# Mutating a nanobody against a bacterial DUF2442 domain-containing protein

The surface covered by the nanobody on this bacterial DUF2442 domain-containing protein had two characters. A largely helical stretch presented valine, alanine and methionine side chains next to a tryptophan, while the neighbouring loops carried aspartates and glutamates.

Target sequence: MFHEIYTVSDFEVVAPYTLRIRFNDDSVKRIDFWPMLRGELYGPLRDLDFFNQVRLDADAGTLVWPNEADFDPATLHDWDSVGEAMIAMANSWPEPHRHNDASTTQTDLHEQNAIY

Starting nanobody (VHH): QVQLVESGGGLVQAGGSLRLSCAASGSNLRIVPFGWYRQAPGKQRELVAAIMSRGRSIYADSVKGRFTISRGNAKNTVYLQMNSLSVEDTAVYYCAALAVTYNPVTGELDVGIYWGQGTQVTVSS

The two are predicted to dock like this:
């Protein structure tokens, strides 16, 4: 392992679904989470009131939502490089039962395009 | 170069169990999520289960309660324990991973989604 161990030290909500995140190396990242909020685990975060219940778990060194969704701090730190692929993989995850047919069709198309 | 190698597929009678394994290899490698996907003849590839780097799991409704995804101690191995198998579970199972490698010379990250070759699971009635 040649990279540092990253932890989230602070965050701020700066727009809907968008956080400014500070890490232990004093770097700052602005991340719009909307495009990756798919599937059973991250899909519930599309409810803005639920998204805004995010908290910093100091023991884990990362952000956590009430349904236990979280992110590896290194993934958040490296989002500029990793985020597009993370979004593509999230698009392959099935939507919750409650989504209607139109949403399912768009998800299938994005999943096919994103993998290639 | 990142490579994924699956094992554990085979023929099993309905009601039986199988355990699939997938190992990722590469220099300076970090796997963000792992996933198991499957494709039956004439059908689209579908997610079976995924596991995030911190251990949170996602399951397709059709396998909840029967299948369990887990990471190995070494982080670069993922398992799929498949119990109570039925003929509808017959498919080629593929391991997929979002992999990040660090190039210590350039300092750059190489990010990609990688797929294994697939392993056949056949459930006989």
């Amino acid at each position: 392992m040649f990279h540092e161990i990253y932890t989230v030290s602070d965050f701020e909500v700066v727009a809907p679904y968008t956080l400014r995140i500070r890490f232990n190396d004093d770097s700052v990242k602005r991340i719009d989470f909307w495009p990756m909020l798919r599937g059973e685990l991250y899909g519930p975060l599309r409810d803005l009131d639920f998204f805004n219940q995010v908290r910093l778990d100091a023991d884990a060194g990362t952000l956590v939502w009430p349904n236990e969704a979280d992110f590896d701090p290194a993934t958040l730190h490296d989002w500029d490089s990793v985020g597009e692929a993370m979004i593509a993989m999230a698009n392959s995850w099935p939507e919750p039962h409650r989504h209607n047919d139109a949403s399912t069709t768009q998800t299938d198309l994005h999943e096919q395009n994103a993998i290639y | 170069q990142v490579q994924l190698v699956e094992s554990g597929g085979g023929l099993v009678q309905a009601g039986g169990s199988l355990r699939l394994s997938c190992a990722a290899s590469g220099s300076n490698l970090r796997i963000v999520p792992f996933g198991w996907y499957r494709q039956a003849p004439g059908k689209q590839r579908e997610l079976v289960a995924a596991i995030m780097s911190r251990g949170r799991s996602i399951y397709a409704d059709s396998v909840k309660g029967r299948f369990t995804i887990s990471r190995g101690n070494a982080k670069n191995t993922v398992y799929l324990q498949m119990n109570s198998l039925s003929v509808e579970d017959t498919a080629v199972y593929y391991c997929a991973a979002l992999a990040v490698t660090y190039n210590p010379v350039t300092g750059e990250l190489d990010v990609g989604i990688y797929w294994g070759q697939g392993t056949q699971v056949t459930v006989s009635s």

All structures and binding outcomes here were computed, not measured. Numbering runs sequentially along each chain rather than following an antibody scheme. Each mutant was compared with its parent, the best design up to that point.

## I58Q

I58Q, in CDR2, was predicted to make the nanobody a more potent binder. Ile58 had rested against target Leu41 and Trp93. Gln58 kept both contacts, reached target Glu40, and hydrogen-bonded to the backbone of Glu40 and Leu41. Its amide probably satisfied loop backbone groups that a hydrocarbon could not. This mutant became the parent.

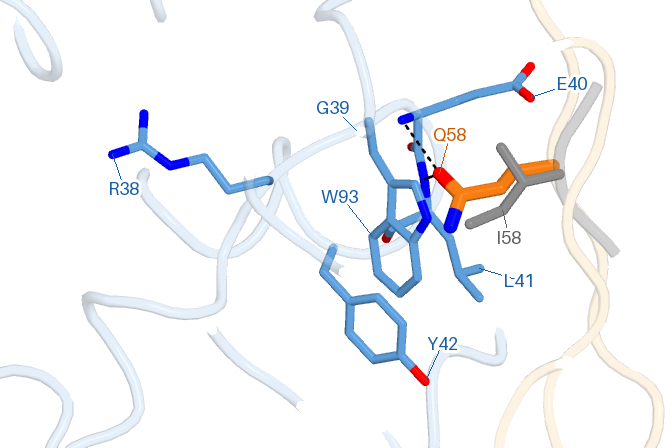
I58Q, with the old side chain in gray, the new one in orange, and target residues including Glu40, Leu41 and Trp93 in blue. Each close-up shows one of several predicted models, with close polar atoms joined by dashes; the description keeps to bonds found in a majority of the models.

## F34Y and L109I

Modelled binding strength for the F34Y/L109I mutant seemed level with the parent, which was retained. In CDR1, either aromatic ring at position 34 only grazed target Met89. In CDR3, Ile109 lay against target Asp78 as leucine had, so neither conservative swap offered anything new.

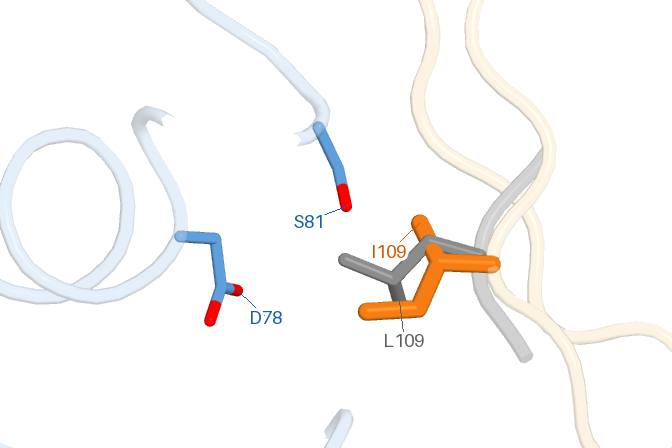
L109I beside target Asp78 and Ser81.

## R56G

When R56G was modelled in CDR2, the stability of the complex was essentially unaffected. Arg56 had touched target Leu41 and held target Glu68 through a salt bridge and a bond to its backbone. Glycine merely brushed Leu41, and binder Gln58 lost its hydrogen bond to that residue. The contacts did not explain why these losses cost so little. The parent stayed.

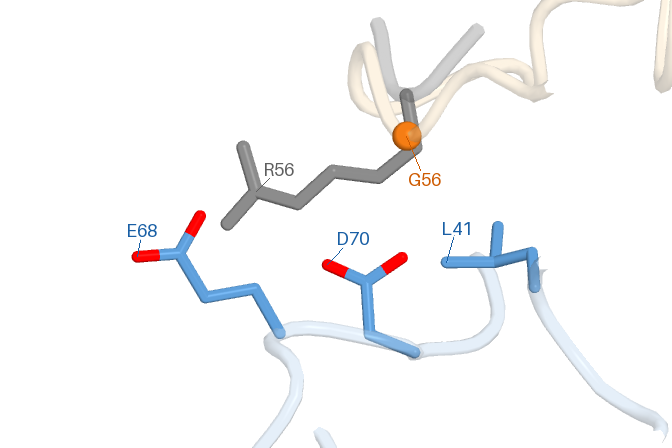
R56G near target Leu41, Glu68 and Asp70.

## Q58W and L98K

Q58W in CDR2 with L98K in CDR3 seemed to hurt predicted binding badly, and both were dropped. The mutant could not be placed reliably, leaving its contacts unknown. Leu98 had sat against target Ala85 and Met86, a nonpolar patch probably unsuited to a charge, and tryptophan lacked the amide of Gln58. Either mutation could have been responsible.

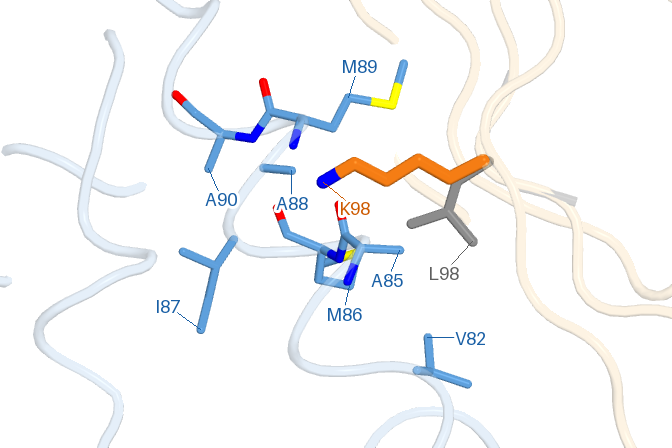
L98K, with the mutant laid onto the parent's pose, near target Ala85, Met86 and Met89.

## S57T and L109M

S57T in CDR2 and L109M in CDR3 were evaluated together and gave a tighter predicted binder than the parent. Neither serine nor threonine at position 57 touched the target consistently, and Met109 met target Asp78 as leucine had. Elsewhere, binder Tyr102 gained contact with target His3. These small differences did not clearly explain the gain. Both mutations were carried forward.

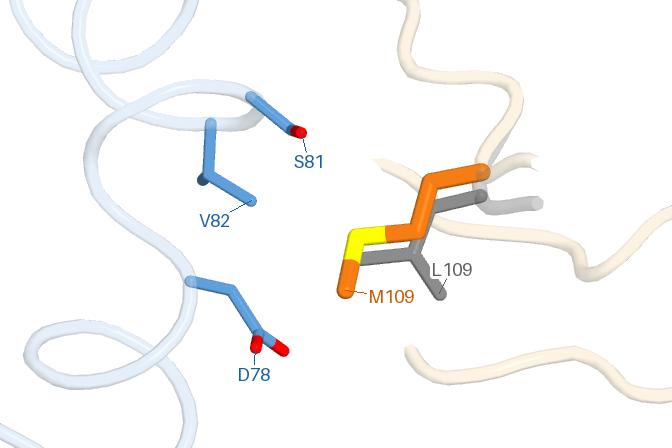
L109M beside target Asp78, Ser81 and Val82.

## Y102F

Y102F, in CDR3, left the nanobody neither more nor less potent in the prediction. Without its hydroxyl, the ring no longer stayed against target His3, which suggested that this contact contributed little. Tyr102 was kept.

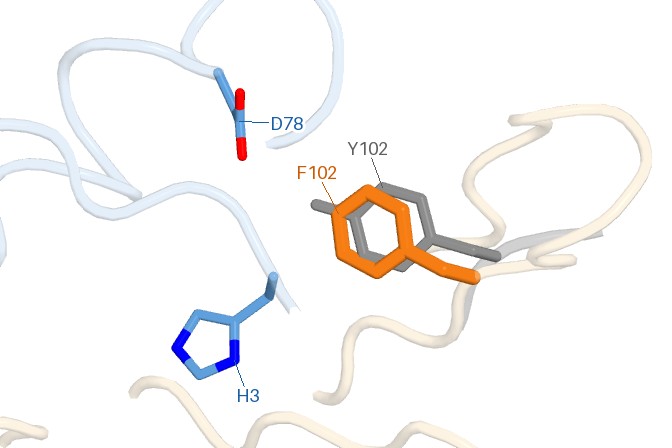
Y102F with target His3 and Asp78.

## G35Y and M109K

Computed binding for the G35Y/M109K mutant was far weaker than for the parent, and it was set aside. In CDR1, Gly35 had scarcely reached target Met89, whereas tyrosine pressed against it. Lys109 turned the contact with target Asp78 into a salt bridge. However, the nanobody shifted, separating its Pro33 from target Met89 and its Asp61 from target Pro96. Crowding by the new ring was a plausible cause, though not an isolated one.

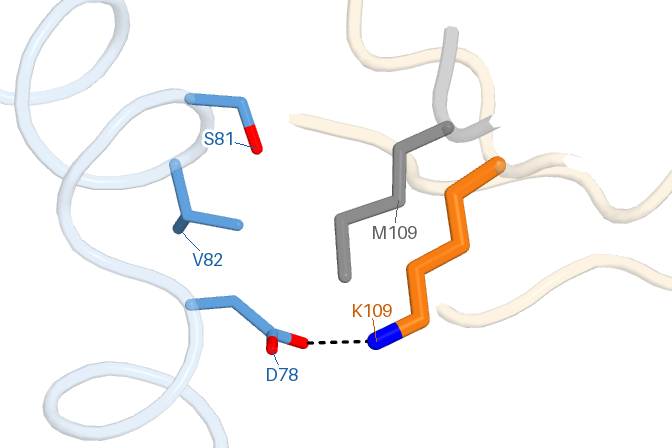
M109K beside target Asp78, Ser81 and Val82.

## R30Q and V111S

When R30Q and V111S were modelled, the complex was destabilized, so the parent stood. In CDR1, Gln30 gave up arginine's salt bridge to target Asp78 and found no lasting partner. In CDR3, Val111 had leaned on target Ser81 and Val82; serine still touched Val82 and bonded to the Ser81 backbone. That bond apparently could not offset the lost charge, the smaller nonpolar surface, or both.

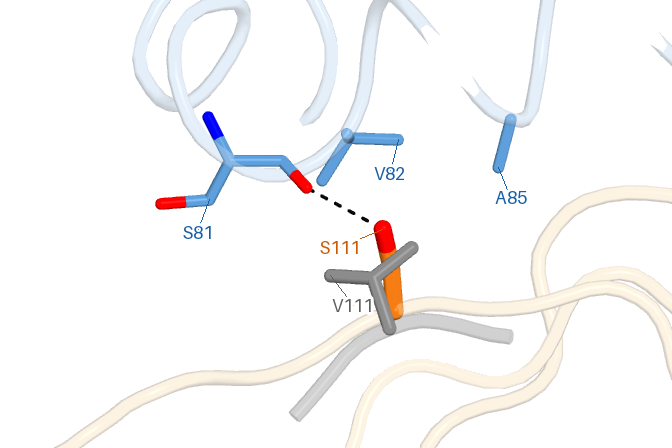
V111S beside target Ser81, Val82 and Ala85.

## M52I and Y59N

The CDR2 pair M52I and Y59N seemed to hurt predicted binding and was not kept. Ile52 preserved methionine's contacts with target Tyr42 and Trp93 and added Leu41. Asn59 retained the backbone hydrogen bond to target Glu40 and added another bond to it. Despite further gains elsewhere, binder Arg54 lost its packing against target Thr62 and Asp72. The new contacts may have come at the expense of a better overall fit.

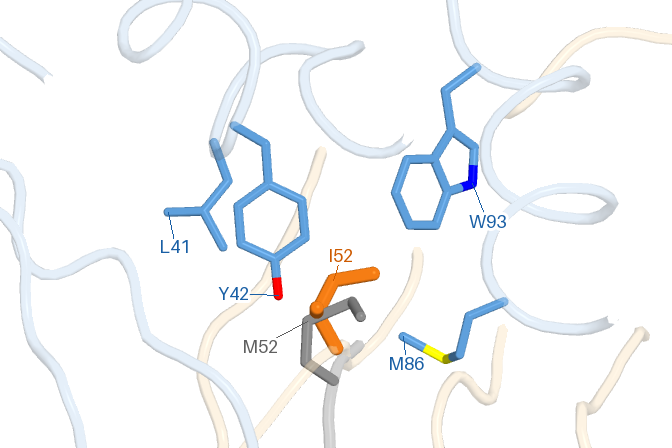
M52I among target Leu41, Tyr42, Met86 and Trp93.

## R30Q and Q58K

Evaluated together, R30Q and Q58K gave a far looser predicted binder, and the parent was unchanged. No trustworthy arrangement of the complex emerged. The mutations removed both the charge that had paired with target Asp78 and the amide that had bonded to the backbone of target Glu40 and Leu41. Their separate costs could not be distinguished.

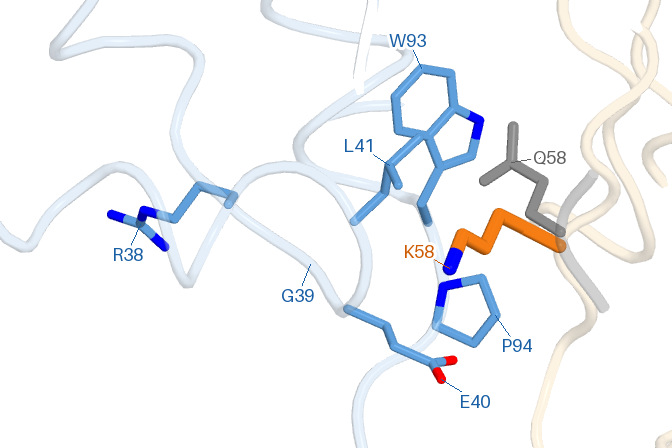
Q58K with target Glu40, Leu41, Trp93 and Pro94.

## P33I and S53A

P33I in CDR1 and S53A in CDR2 rendered the nanobody more potent in the model. Ile33 kept proline's contacts with target Met86 and Met89 and extended to Trp93. Ala53 settled against target Asp72, which serine had only skimmed. Binder Tyr37 also gained a hydrogen bond to target Trp93, and binder Leu98 reached target Met89. Fuller coverage of the nonpolar patch was a likely reason, although neither mutation was tested alone. This mutant became the parent.

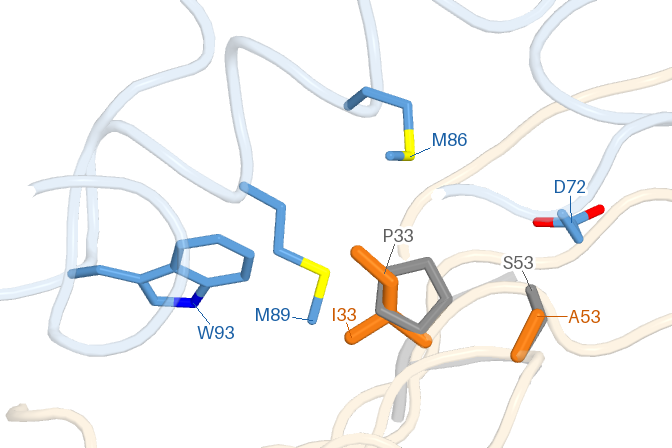
P33I and S53A with target Asp72, Met86, Met89 and Trp93.

## R56K and M109L

Predicted affinity for the R56K/M109L mutant seemed level with the parent, which stayed. Arg56 had formed salt bridges with target Glu68 and Asp70; lysine kept the latter, along with the bond to the Glu68 backbone. Leu109 touched target Asp78 as methionine had, casting doubt on any special role for methionine there.

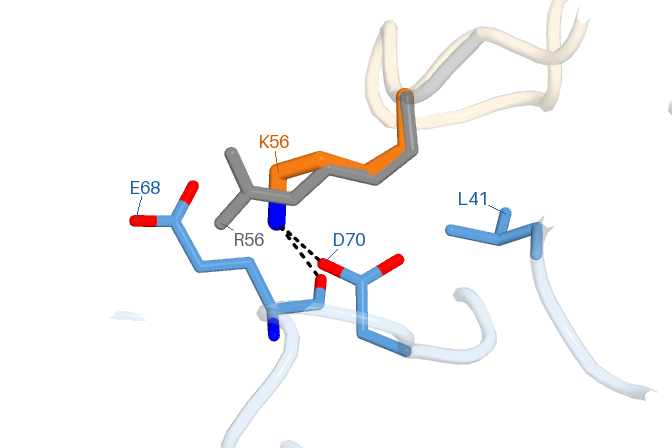
R56K near target Leu41, Glu68 and Asp70.

## M52K

Modelling M52K destabilized the complex. Met52 had lain against target Tyr42 and Trp93. Lysine kept Tyr42 but left Trp93, forming a salt bridge and a backbone hydrogen bond with target Asp70, while binder Ala53 lost target Asp72. Nonpolar packing here seemed worth more than an added charge pair, and Met52 was retained.

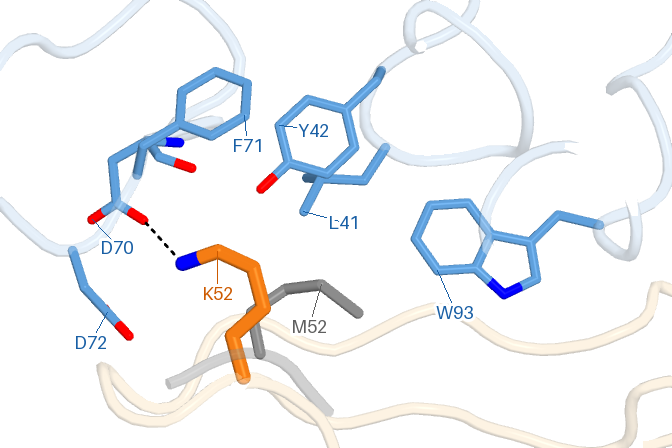
M52K among target Tyr42, Asp70, Asp72 and Trp93.

## A53R and L98M

A53R with L98M seemed to do nothing to predicted binding, and neither was adopted. Arg53 touched target Asp72 as alanine had, without forming a salt bridge. Met98 covered target Ala85, Met86 and Met89 like leucine and added Val82, consistent with this patch accepting either hydrophobic chain.

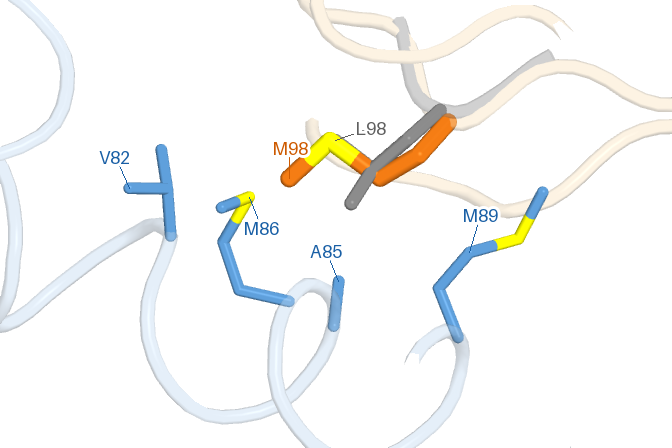
L98M against target Val82, Ala85, Met86 and Met89.

## R56K and Y102G

The mutant carrying R56K and Y102G was computed to bind about as tightly as the parent, which remained in place. Lys56 again kept the salt bridge to target Asp70 and lost the one to Glu68. Gly102 gave up tyrosine's packing and hydrogen bond with target His3, another sign that this contact was dispensable.

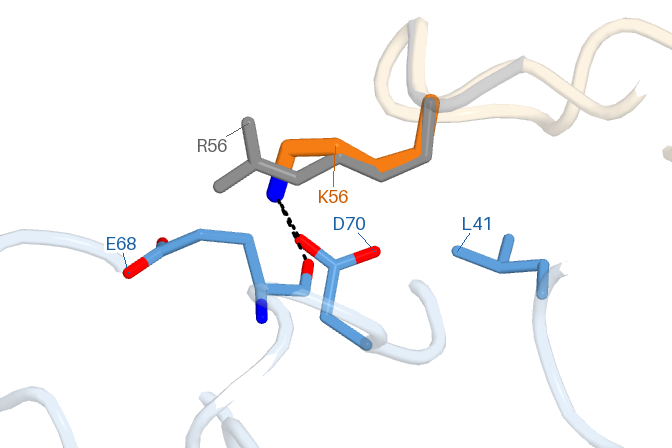
R56K beside target Leu41, Glu68 and Asp70.

## A53K

A53K made no appreciable difference to predicted potency and was not carried forward. Like alanine, lysine rested against target Asp72, and no salt bridge formed. Simply placing a positive charge near this acid was apparently not enough to help.

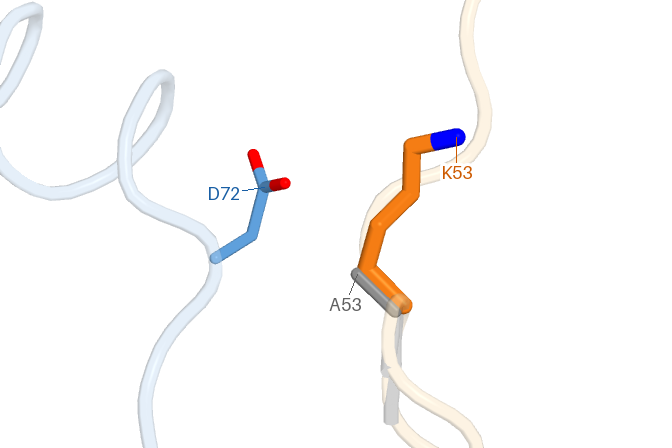
A53K beside target Asp72.

## V32L and Q58W

Expected binding strength for the V32L/Q58W mutant was far below the parent's, and it was discarded. In CDR1, Val32 had touched target Thr75, whereas leucine met Val82 and Met86 instead. Trp58 lay against target Glu40 and Pro94 without glutamine's bonds to the loop backbone. Binder Arg30, Tyr37 and Tyr59 also lost polar links to target Asp72, Trp93 and Glu40, respectively. Added bulk at either position may have disturbed the wider interface.

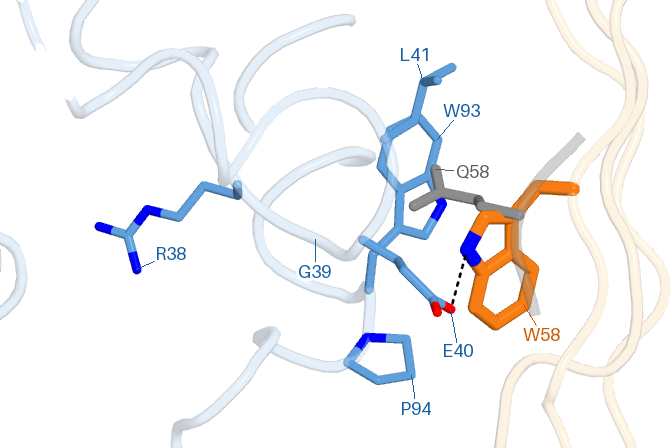
Q58W with target Glu40, Leu41, Trp93 and Pro94.

## The resulting design

The best design combined P33I, S53A, S57T, I58Q and L109M. It was predicted to bind far better than the start, with a confidently modelled interface.

Final sequence: QVQLVESGGGLVQAGGSLRLSCAASGSNLRIVIFGWYRQAPGKQRELVAAIMARGRTQYADSVKGRFTISRGNAKNTVYLQMNSLSVEDTAVYYCAALAVTYNPVTGEMDVGIYWGQGTQVTVSS

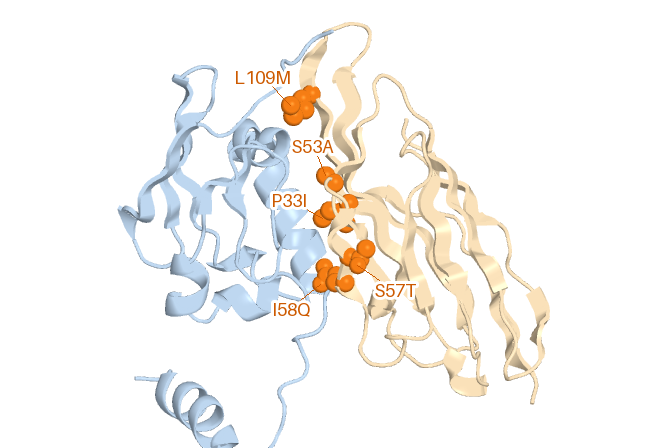
The whole final complex, with the target in pale blue, the binder in pale orange, and side chains that differ from the start as orange spheres.

## What this target wants from a binder

The predictions favored nonpolar coverage of target Met86, Met89 and Trp93, supplied by binder Ile33, Met52, and leucine or methionine at position 98. They also favored glutamine at binder position 58, bonding to the backbone of target Glu40 and Leu41. Single mutations supported Met52 and Gln58. The case for the others, and for binder Arg30 facing target Asp72 and Asp78, rested on paired mutations.

Binder positions 53, 56 and 102 tolerated varied side chains, and position 109 accepted leucine, isoleucine or methionine. The models argued against lysine at binder position 52 and, less certainly because the mutations came in pairs, against lysine at 98, added bulk at 32 or 35, and replacing Arg30 or Gln58. Overall, they favored preserving nonpolar packing and backbone hydrogen bonds over adding salt bridges.